Scientist: The target is a NUMOD4 domain-containing protein from Dictyobacter, possibly just one domain of it.

Its sequence is: MMERLAEVRTINEAVWANVNGRNNGVYARMADGAIHRINRARRVRGVLQVHSLHTGSWVSPVEVYQA

The starting antibody Fv is: VH: QVQLVQSGAEVKKPGASVKVSCKASGYTFTDGSANWVRQAPGQGLEWMGLIYTDDGETNYAQKLQGRVTMTTDTSTSTAYMELRSLRSDDTAVYYCARSSRSVPMAYWGQGTLVTVSS VL: DIQMTQSPSSLSASVGDRVTITCKASQNIYIDLGWYQQKPGKAPKRLIYSASNLQSGVPSRFSGSGSGTEFTLTISNLQPEDFATYYCQQEDVYPFTFGQGTKLEIK

Predicted starting complex, target first:
């Protein structure tokens, strides 16, 4: 069951707890359907952005969830 | 078209250090990641660590912690990996791999052979 | 560290065959798995990211599937250029370990 996350604080708390597999991974879905594993969240001018764990790029997802 | 060019082969003695460079061209964004992977002769791939190009945060394989330093110079689009206190079992081809916007380790350098022998 | 075990370690096949390579993780890695192809003397080339997504320029005869602990790479309609060594890599937790490799040889 996936759990949707919307707030920067909640996302950052979930990704912090996920280090070394202590909880389910946190993922972002893009408008084109691509899925990124993430390790950070921020808000820039009101827009939610997440940081891809693997690419190191900031992207703007349509959904963030914990698997 | 993205191209990664690594510094040339090196021969080192045990106890020395080596610093391998990896310069990107055709790479137009300032955030991203660079991973370093090595391959001993006739062996499989071993992940060494990564660095994020925007803030310099690193994560190293625990077996290399204390001996490896990864850095970047964004003005030249170059990533560096330094391995200190070299041992004969550090003999390997060292690869850099950089991300695209959406794909990790999408672009690979040609590899740098480092030979450690007495 | 997460152990990644590939099977088989090697296989022989003919042009036109369909082959499947399996990768098993020692713990749940969700979908955080990549596949790579490496030819002798060359750098690895990424084929698949996030278990099932083809990298740009990779032929559609390559496909990836799986989640959790078991993953597969399938190559349909084998071509001469597909004879290489294939690696999986888990990308869930540091260190991002590779499988031991699967050598695909021409029969």
């Amino acid at each position: 069951m996936m759990e949707r996350l919307a707030e920067v604080r909640t996302i950052n708390e979930a990704v912090w707890a996920n280090v070394n597999g202590r909880n389910n991974g946190v993922y972002a879905r893009m408008a084109d359907g691509a899925i990124h594993r993430i390790n950070r969240a921020r808000r820039v001018r009101g827009v939610l952005q997440v940081h891809s764990l693997h690419t190191g790029s900031w992207v703007s997802p349509v959904e963030v969830y914990q698997a | 078209q993205v191209q990664l060019v690594q510094s040339g082969a090196e021969v080192k003695k045990p106890g020395a250090s080596v610093k391998v460079s990896c310069k990107a061209s055709g790479y137009t964004f300032t955030d991203g990641s660079a991973n370093w992977v090595r391959q001993a002769p006739g062996q499989g791939l071993e992940w060494m660590g990564l660095i994020y190009t925007d803030d310099g945060e690193t994560n190293y394989a625990q077996k290399l912690q204390g001996r490896v330093t990864m850095t970047t110079d964004t003005s030249t689009s170059t990533a560096y990996m330094e391995l200190r206190s070299l041992r004969s079992d550090d003999t390997a081809v060292y690869y850099c791999a950089r991300s695209s916007r959406s794909v990790p380790m999408a672009y690979w350098g040609q590899g740098t052979l480092v030979t450690v022998s007495s | 560290d997460i152990q990644m075990t590939q099977s088989p370690s090697s296989l022989s096949a003919s042009v036109g065959d369909r082959v499947t390579i399996t990768c098993k993780a020692s713990q749940n890695i969700y979908i955080d798995l990549g596949w790579y192809q490496q030819k002798p003397g060359k750098a690895p080339k990424r084929l698949i990211y996030s278990a099932s997504n083809l990298q740009s320029g990779v032929p559609s005869r390559f496909s990836g599937s799986g989640s959790g602990t078991e993953f597969t790479l399938t190559i349909s309609n084998l071509q001469p250029e597909d004879f290489a060594t294939y690696y999986c890599q888990q990308e869930d937790v540091y260190p991002f370990t590779f499988g031991q490799g699967t050598k695909l040889e021409i029969k």

Where is the site?

Colleague: It spans several strands and their loops, including target Leu53, His54 and Thr55. Numbering runs sequentially along each chain. Every structure and outcome here is computed, with no binding measurements involved.

Scientist: Is the design with light-chain Val93Gly and Phe96Val predicted to bind more strongly than the start, or more weakly?

Colleague: More weakly. Light-chain Val93 has no stable contact, but Phe96 rests against target Leu53 and His54. The variant cannot be placed reliably, so lost ring packing is only a likely cause.

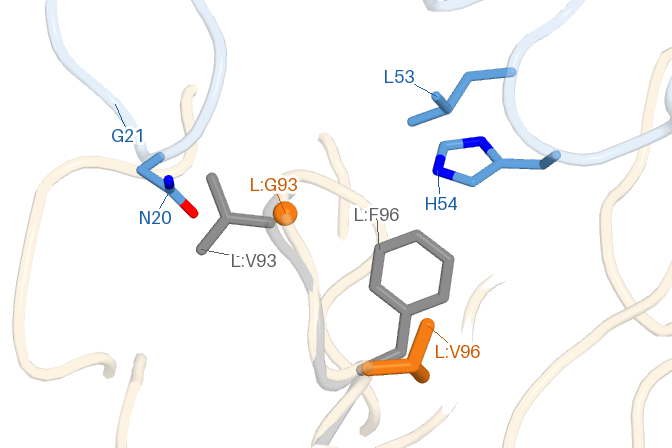
Light-chain Val93Gly and Phe96Val overlaid on the earlier pose near target Leu53 and His54, with old side chains gray, new ones orange and the target blue. Dashes in these pictures mark polar contacts in a single prediction; only those that persist from model to model count as bonds in the text.

Scientist: Which way does predicted affinity move with heavy-chain Ser99Arg and Pro104Arg?

Colleague: Downward. Heavy-chain Ser99 hydrogen-bonds to the backbone of target Thr55, and heavy-chain Pro104 lies against target His54 and Thr55. No dependable pose emerges; long, charged arginines may crowd this loop.

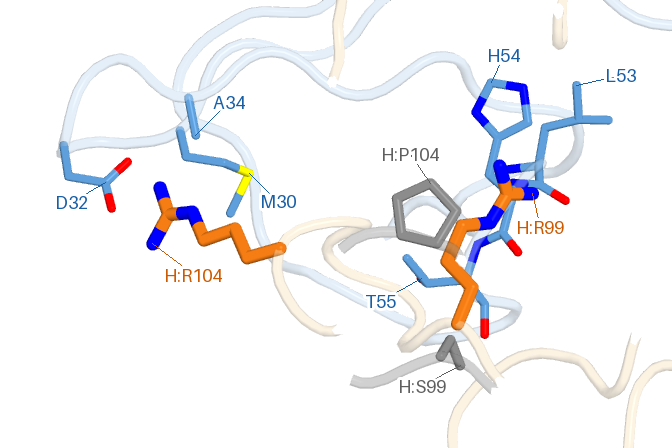
Heavy-chain Ser99Arg and Pro104Arg overlaid on the earlier pose near target His54 and Thr55.

Scientist: Do heavy-chain Arg101Glu and light-chain Asp32Ser loosen the modelled hold?

Colleague: No, it becomes far firmer, and this design becomes the current lead. Heavy-chain Arg101 only grazes the target, whereas Glu101 packs against target Val59 and bonds through its backbone to target Thr55. Light-chain Ser32 gives up the aspartate's bonds to target Tyr27 and Arg37, but target His54 gains contacts with heavy-chain Asn35 and Met105 and light-chain Glu91. The loop may sit better, though neither mutation can be credited alone.

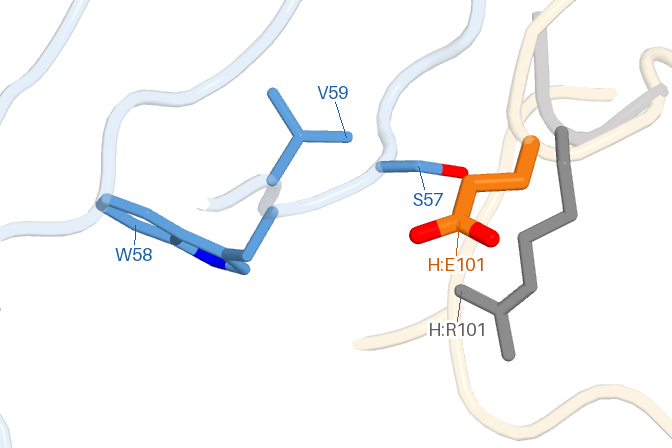
Heavy-chain Arg101Glu beside target Ser57, Trp58 and Val59.

Scientist: Do light-chain Gln27Tyr and Ser50Leu improve predicted recognition?

Colleague: No, it worsens greatly. Light-chain Gln27 makes no lasting contact, and Ser50 just brushes target Ile35. Leucine may be too bulky there, but no reliable pose confirms it.

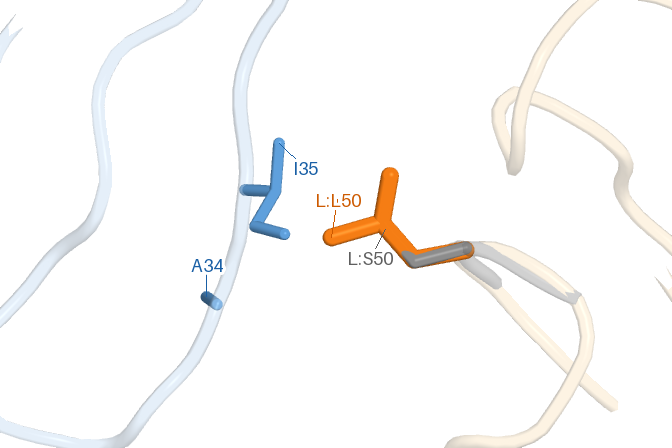
Light-chain Ser50Leu overlaid on the earlier pose near target Ala34 and Ile35.

Scientist: With heavy-chain Ser99Tyr and light-chain Tyr30Asn, is the predicted binding stronger or weaker than the current lead's?

Colleague: Much weaker. Heavy-chain Ser99 touches target Thr55, and light-chain Tyr30 lies against target Tyr27 and Ala67. The variant docks differently, with the new tyrosine at target Arg9 and the asparagine at target Arg4, suggesting the original fit is disrupted.

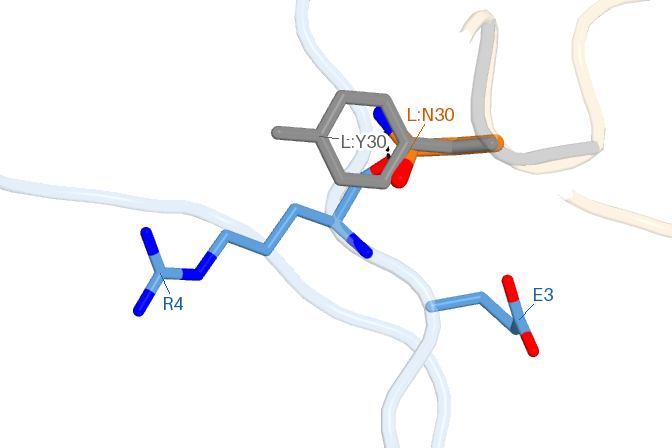
Light-chain Tyr30Asn near target Glu3 and Arg4, with the old binder overlaid on the new pose.

Scientist: Where does computed affinity go with heavy-chain Ser33Phe and Ser100Ile?

Colleague: Sharply downward. Heavy-chain Ser33 hydrogen-bonds to the backbone of target His54 and Thr55, while heavy-chain Ser100 hardly reaches the target. The variant's placement is uncertain, but a phenyl ring probably lacks room so near the loop.

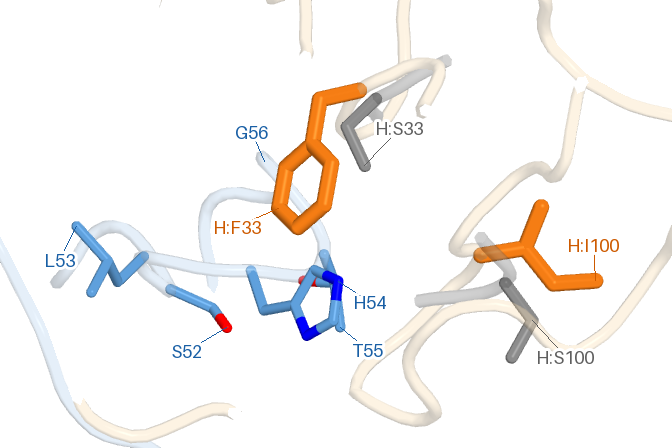
Heavy-chain Ser33Phe and Ser100Ile overlaid on the earlier pose near target His54, Thr55 and Gly56.

Scientist: Do heavy-chain Asn35Met and Ser100Ala reduce the expected hold?

Colleague: Yes, greatly. Heavy-chain Asn35 hydrogen-bonds to target His54, a role methionine fills poorly, while heavy-chain Ser100 has only glancing contact. Without a trustworthy pose, either mutation could be responsible.

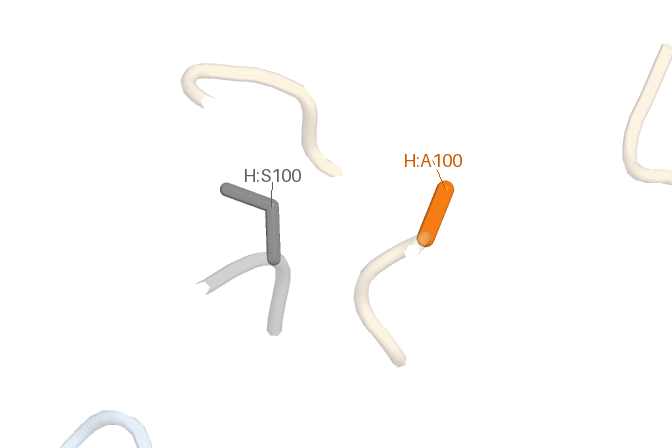
Heavy-chain Ser100Ala overlaid on the earlier pose, with no target residue close enough to draw.

Scientist: Is recognition predicted to improve with heavy-chain Tyr52Leu and light-chain Phe96Leu?

Colleague: No, it becomes far worse. Heavy-chain Tyr52 packs against target His51 and Gly56 and hydrogen-bonds to target Asn39 and the Leu53 backbone. Light-chain Phe96 covers target Leu53 and His54. Leucine offers neither a flat ring nor a hydroxyl, which may explain why no clear pose forms.

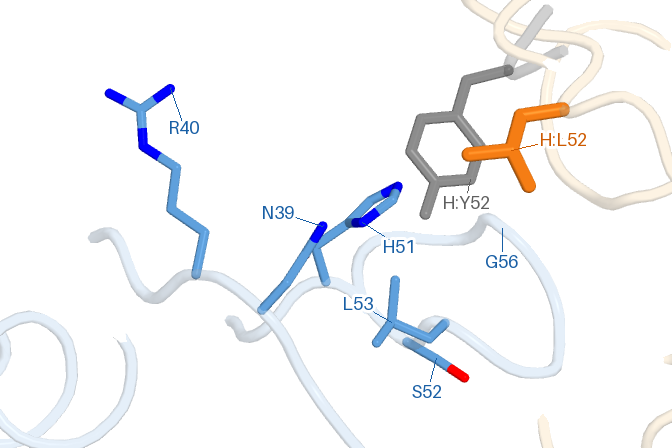
Heavy-chain Tyr52Leu near target Asn39, His51 and Leu53.

Scientist: Do heavy-chain Val103Arg and light-chain Phe96Tyr make a stronger or weaker predicted binder?

Colleague: A far weaker one. Heavy-chain Val103 only skims target Thr55, while light-chain Phe96 meets target Leu53 and His54. The added charge or hydroxyl may be hard to bury, though the variant's pose is unresolved.

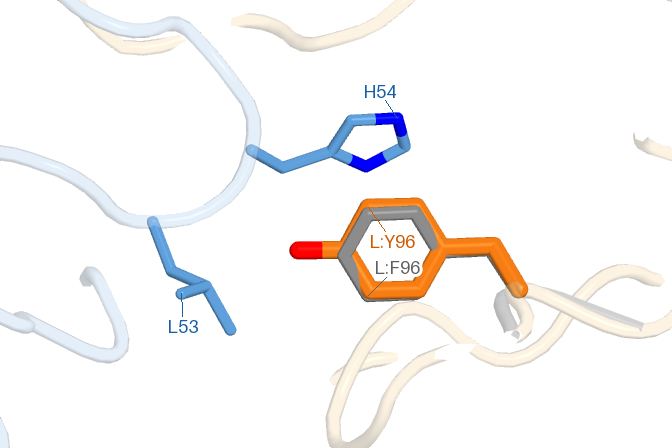
Light-chain Phe96Tyr overlaid on the earlier pose near target Leu53 and His54.

Scientist: How does modelled affinity shift with light-chain Glu91Thr and Phe96Asn?

Colleague: Steeply downward. Both original residues press against target His54, and the glutamate also hydrogen-bonds to it. No convincing pose remains; the shorter replacements probably leave that histidine poorly enclosed.

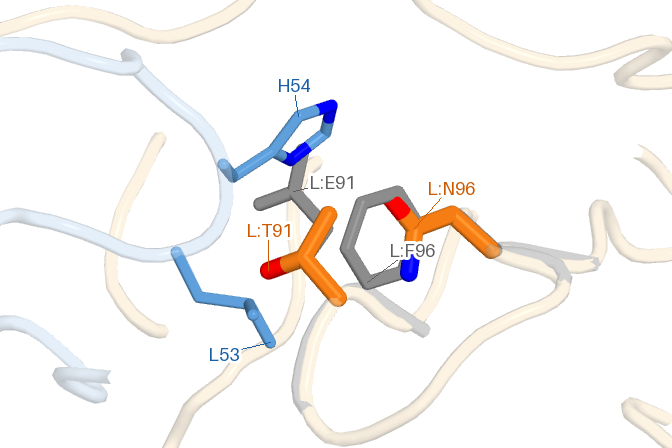
Light-chain Glu91Thr and Phe96Asn overlaid on the earlier pose near target Leu53 and His54.

Scientist: Do heavy-chain Asp54Ser and Glu57Trp weaken the predicted hold?

Colleague: Yes, by a lot. Heavy-chain Asp54 grazes target Trp58, and heavy-chain Glu57 forms a salt bridge with target Arg40. Neither replacement keeps a steady contact. Heavy-chain Asp55 also loses its bridge to that arginine, and hydrogen bonds to target His54 and Thr55 disappear, so charge pairing may help seat this design.

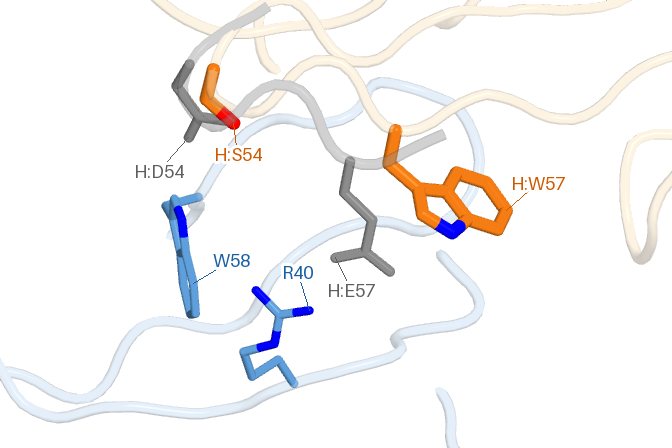
Heavy-chain Asp54Ser and Glu57Trp near target Arg40 and Trp58.

Scientist: Do heavy-chain Ser33Gly and light-chain Tyr94Pro confer better computed recognition?

Colleague: Yes, it improves, and both carry forward into the current lead. Heavy-chain Gly33 loses serine's side-chain bonds but keeps the backbone-to-backbone bond with target Thr55. Light-chain Pro94 touches target Leu53, as the tyrosine does. Light-chain Ser50 gains packing with target Ala34, while heavy-chain Asn35 releases target His54 and light-chain Phe96 leaves target Leu53. These contacts don't clearly explain the gain.

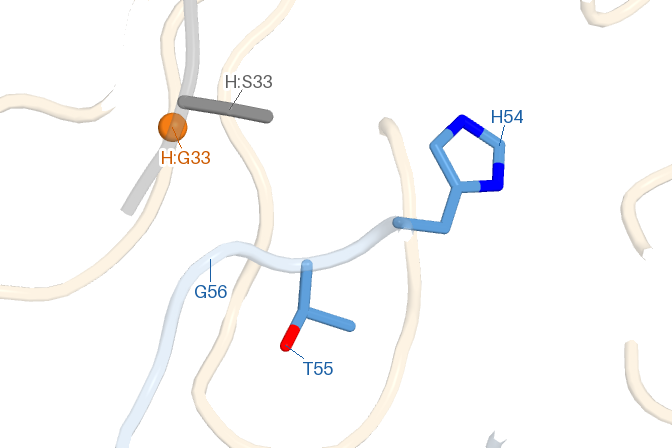
Heavy-chain Ser33Gly beside target His54, Thr55 and Gly56.

Scientist: Is binding expected to be stronger or weaker with heavy-chain Gly33Thr and Pro104Ser?

Colleague: Much weaker. Heavy-chain Thr33 keeps the backbone bond and adds packing with target Thr55. However, heavy-chain Ser104 lacks proline's contact with that threonine, heavy-chain Glu101 loses its bond to it, and heavy-chain Met105 leaves target His54. Proline's rigidity may help shape this antibody loop.

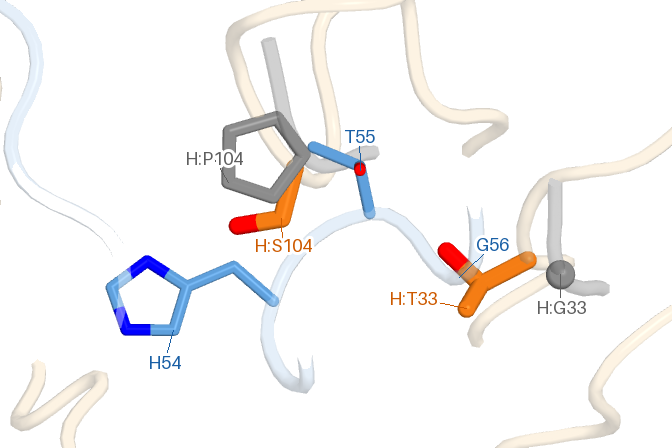
Heavy-chain Gly33Thr and Pro104Ser beside target His54, Thr55 and Gly56.

Scientist: Which direction does predicted affinity take with light-chain Ile31Phe and Asn53Leu?

Colleague: Upward, and the current lead takes on both. Light-chain Phe31 retains isoleucine's contact with target Ile35. Light-chain Leu53 trades a hydrogen bond to the target Asp32 backbone for packing against target Gly33 and Ala34, and heavy-chain Asp54 gains a bond to target His51. Hydrophobic side chains plausibly suit that nonpolar stretch of strand.

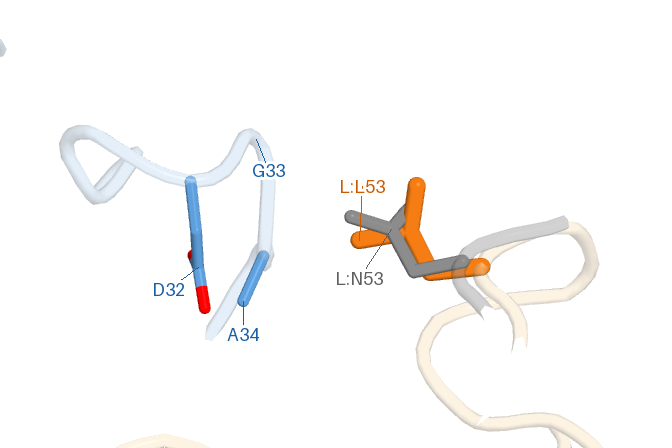
Light-chain Asn53Leu beside target Asp32, Gly33 and Ala34.

Scientist: Do heavy-chain Ser102Phe and light-chain Ser50Arg reduce the modelled hold?

Colleague: Yes, severely. Heavy-chain Ser102 hydrogen-bonds to target Asp32 and, through its backbone, to target His36. Light-chain Ser50 bonds to the target Ile35 backbone. Large replacements may not fit these close approaches, and no credible pose appears.

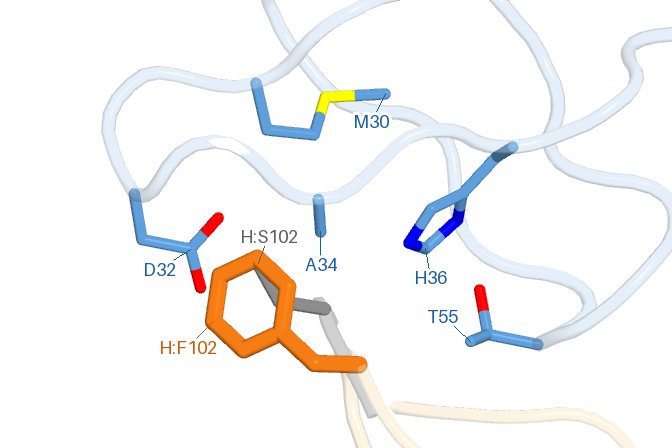
Heavy-chain Ser102Phe near target Asp32, Ala34 and His36.

Scientist: Does predicted recognition benefit from heavy-chain Gly33Arg and light-chain Tyr30Arg?

Colleague: No, it suffers badly. Heavy-chain Arg33 adds bonds to the backbone of target Leu53 and His54, while light-chain Arg30 keeps target Tyr27 and swaps target Ala67 for Asn24. But heavy-chain Asp31, Asp54 and Pro104 lose contacts with target Ser57, Trp58 and Thr55, respectively. Accommodating the arginines seems to disturb the surrounding interface.

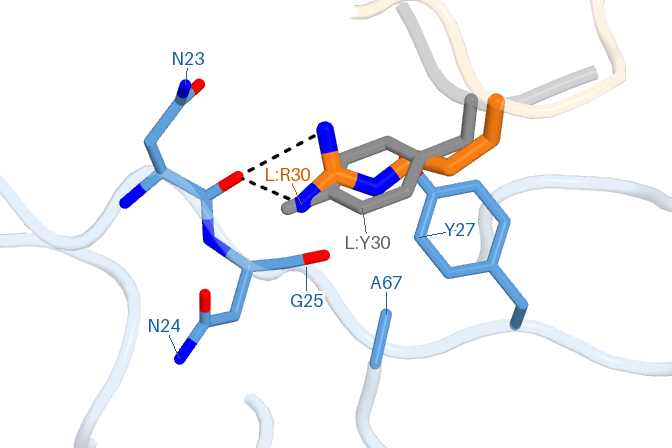
Light-chain Tyr30Arg near target Asn24, Tyr27 and Ala67.

Scientist: Are heavy-chain Tyr52Leu and light-chain Ser50Pro predicted to strengthen binding or weaken it?

Colleague: To weaken it greatly. Leucine removes the tyrosine that engages target Asn39, His51 and Leu53, and proline replaces the serine bonded to the target Ile35 backbone. Either loss could matter, and the variant has no reliable placement.

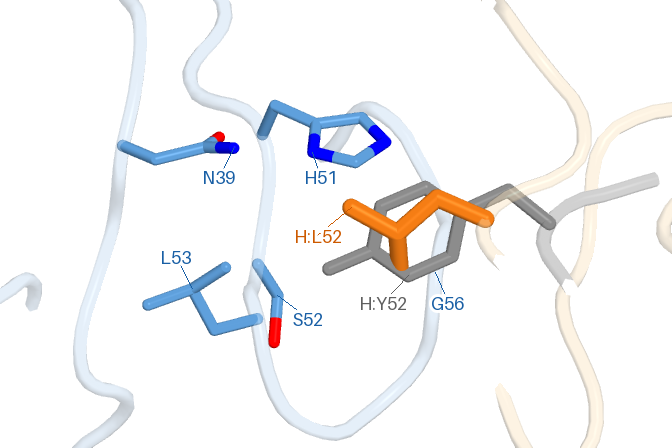
Heavy-chain Tyr52Leu near target Asn39, His51, Leu53 and Gly56.

Scientist: Which design is best overall?

Colleague: The one combining heavy-chain Ser33Gly and Arg101Glu with light-chain Ile31Phe, Asp32Ser, Asn53Leu and Tyr94Pro. It is predicted to bind far better than the start, with a confidently modelled interface.

Its sequence is: VH: QVQLVQSGAEVKKPGASVKVSCKASGYTFTDGGANWVRQAPGQGLEWMGLIYTDDGETNYAQKLQGRVTMTTDTSTSTAYMELRSLRSDDTAVYYCARSSESVPMAYWGQGTLVTVSS VL: DIQMTQSPSSLSASVGDRVTITCKASQNIYFSLGWYQQKPGKAPKRLIYSASLLQSGVPSRFSGSGSGTEFTLTISNLQPEDFATYYCQQEDVPPFTFGQGTKLEIK

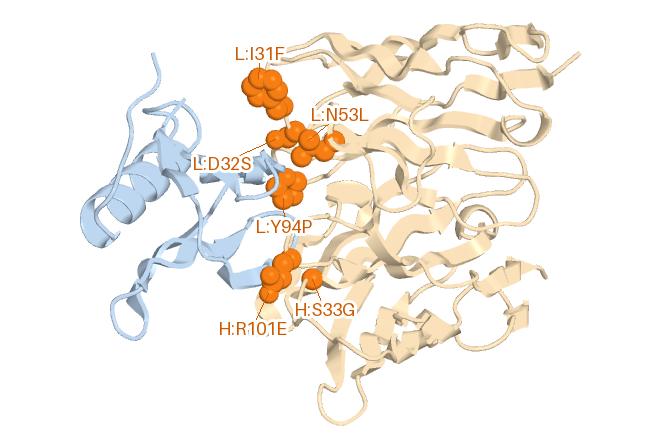
The whole final complex, with the target pale blue, the binder pale orange and side chains differing from the start as orange spheres.

Scientist: What does this target want from a binder?

Colleague: The predictions favor a close fit around target Leu53, His54 and Thr55. The heavy chain supplies small residues in Gly33 and Ser99, a hydrogen-bonding ring in Tyr52, and nonpolar packing from Pro104 and Met105. The light chain adds polar Glu91, compact Pro94 and aromatic Phe96.

Along target Asp32 to His36, they favor hydrophobic light-chain Phe31 and Leu53 beside small hydrogen-bonding residues, light-chain Ser50 and heavy-chain Ser102. Further out, light-chain Tyr30 covers target Tyr27, acidic light-chain Asp92 pairs with target Arg37, and heavy-chain Glu101 meets target Val59.

They disfavor enlarging the small residues, replacing heavy-chain Tyr52, heavy-chain Pro104 or light-chain Phe96, and removing the heavy-chain acids at 54 and 57 together. Since every design changes a pair of residues, each single-position preference remains an inference.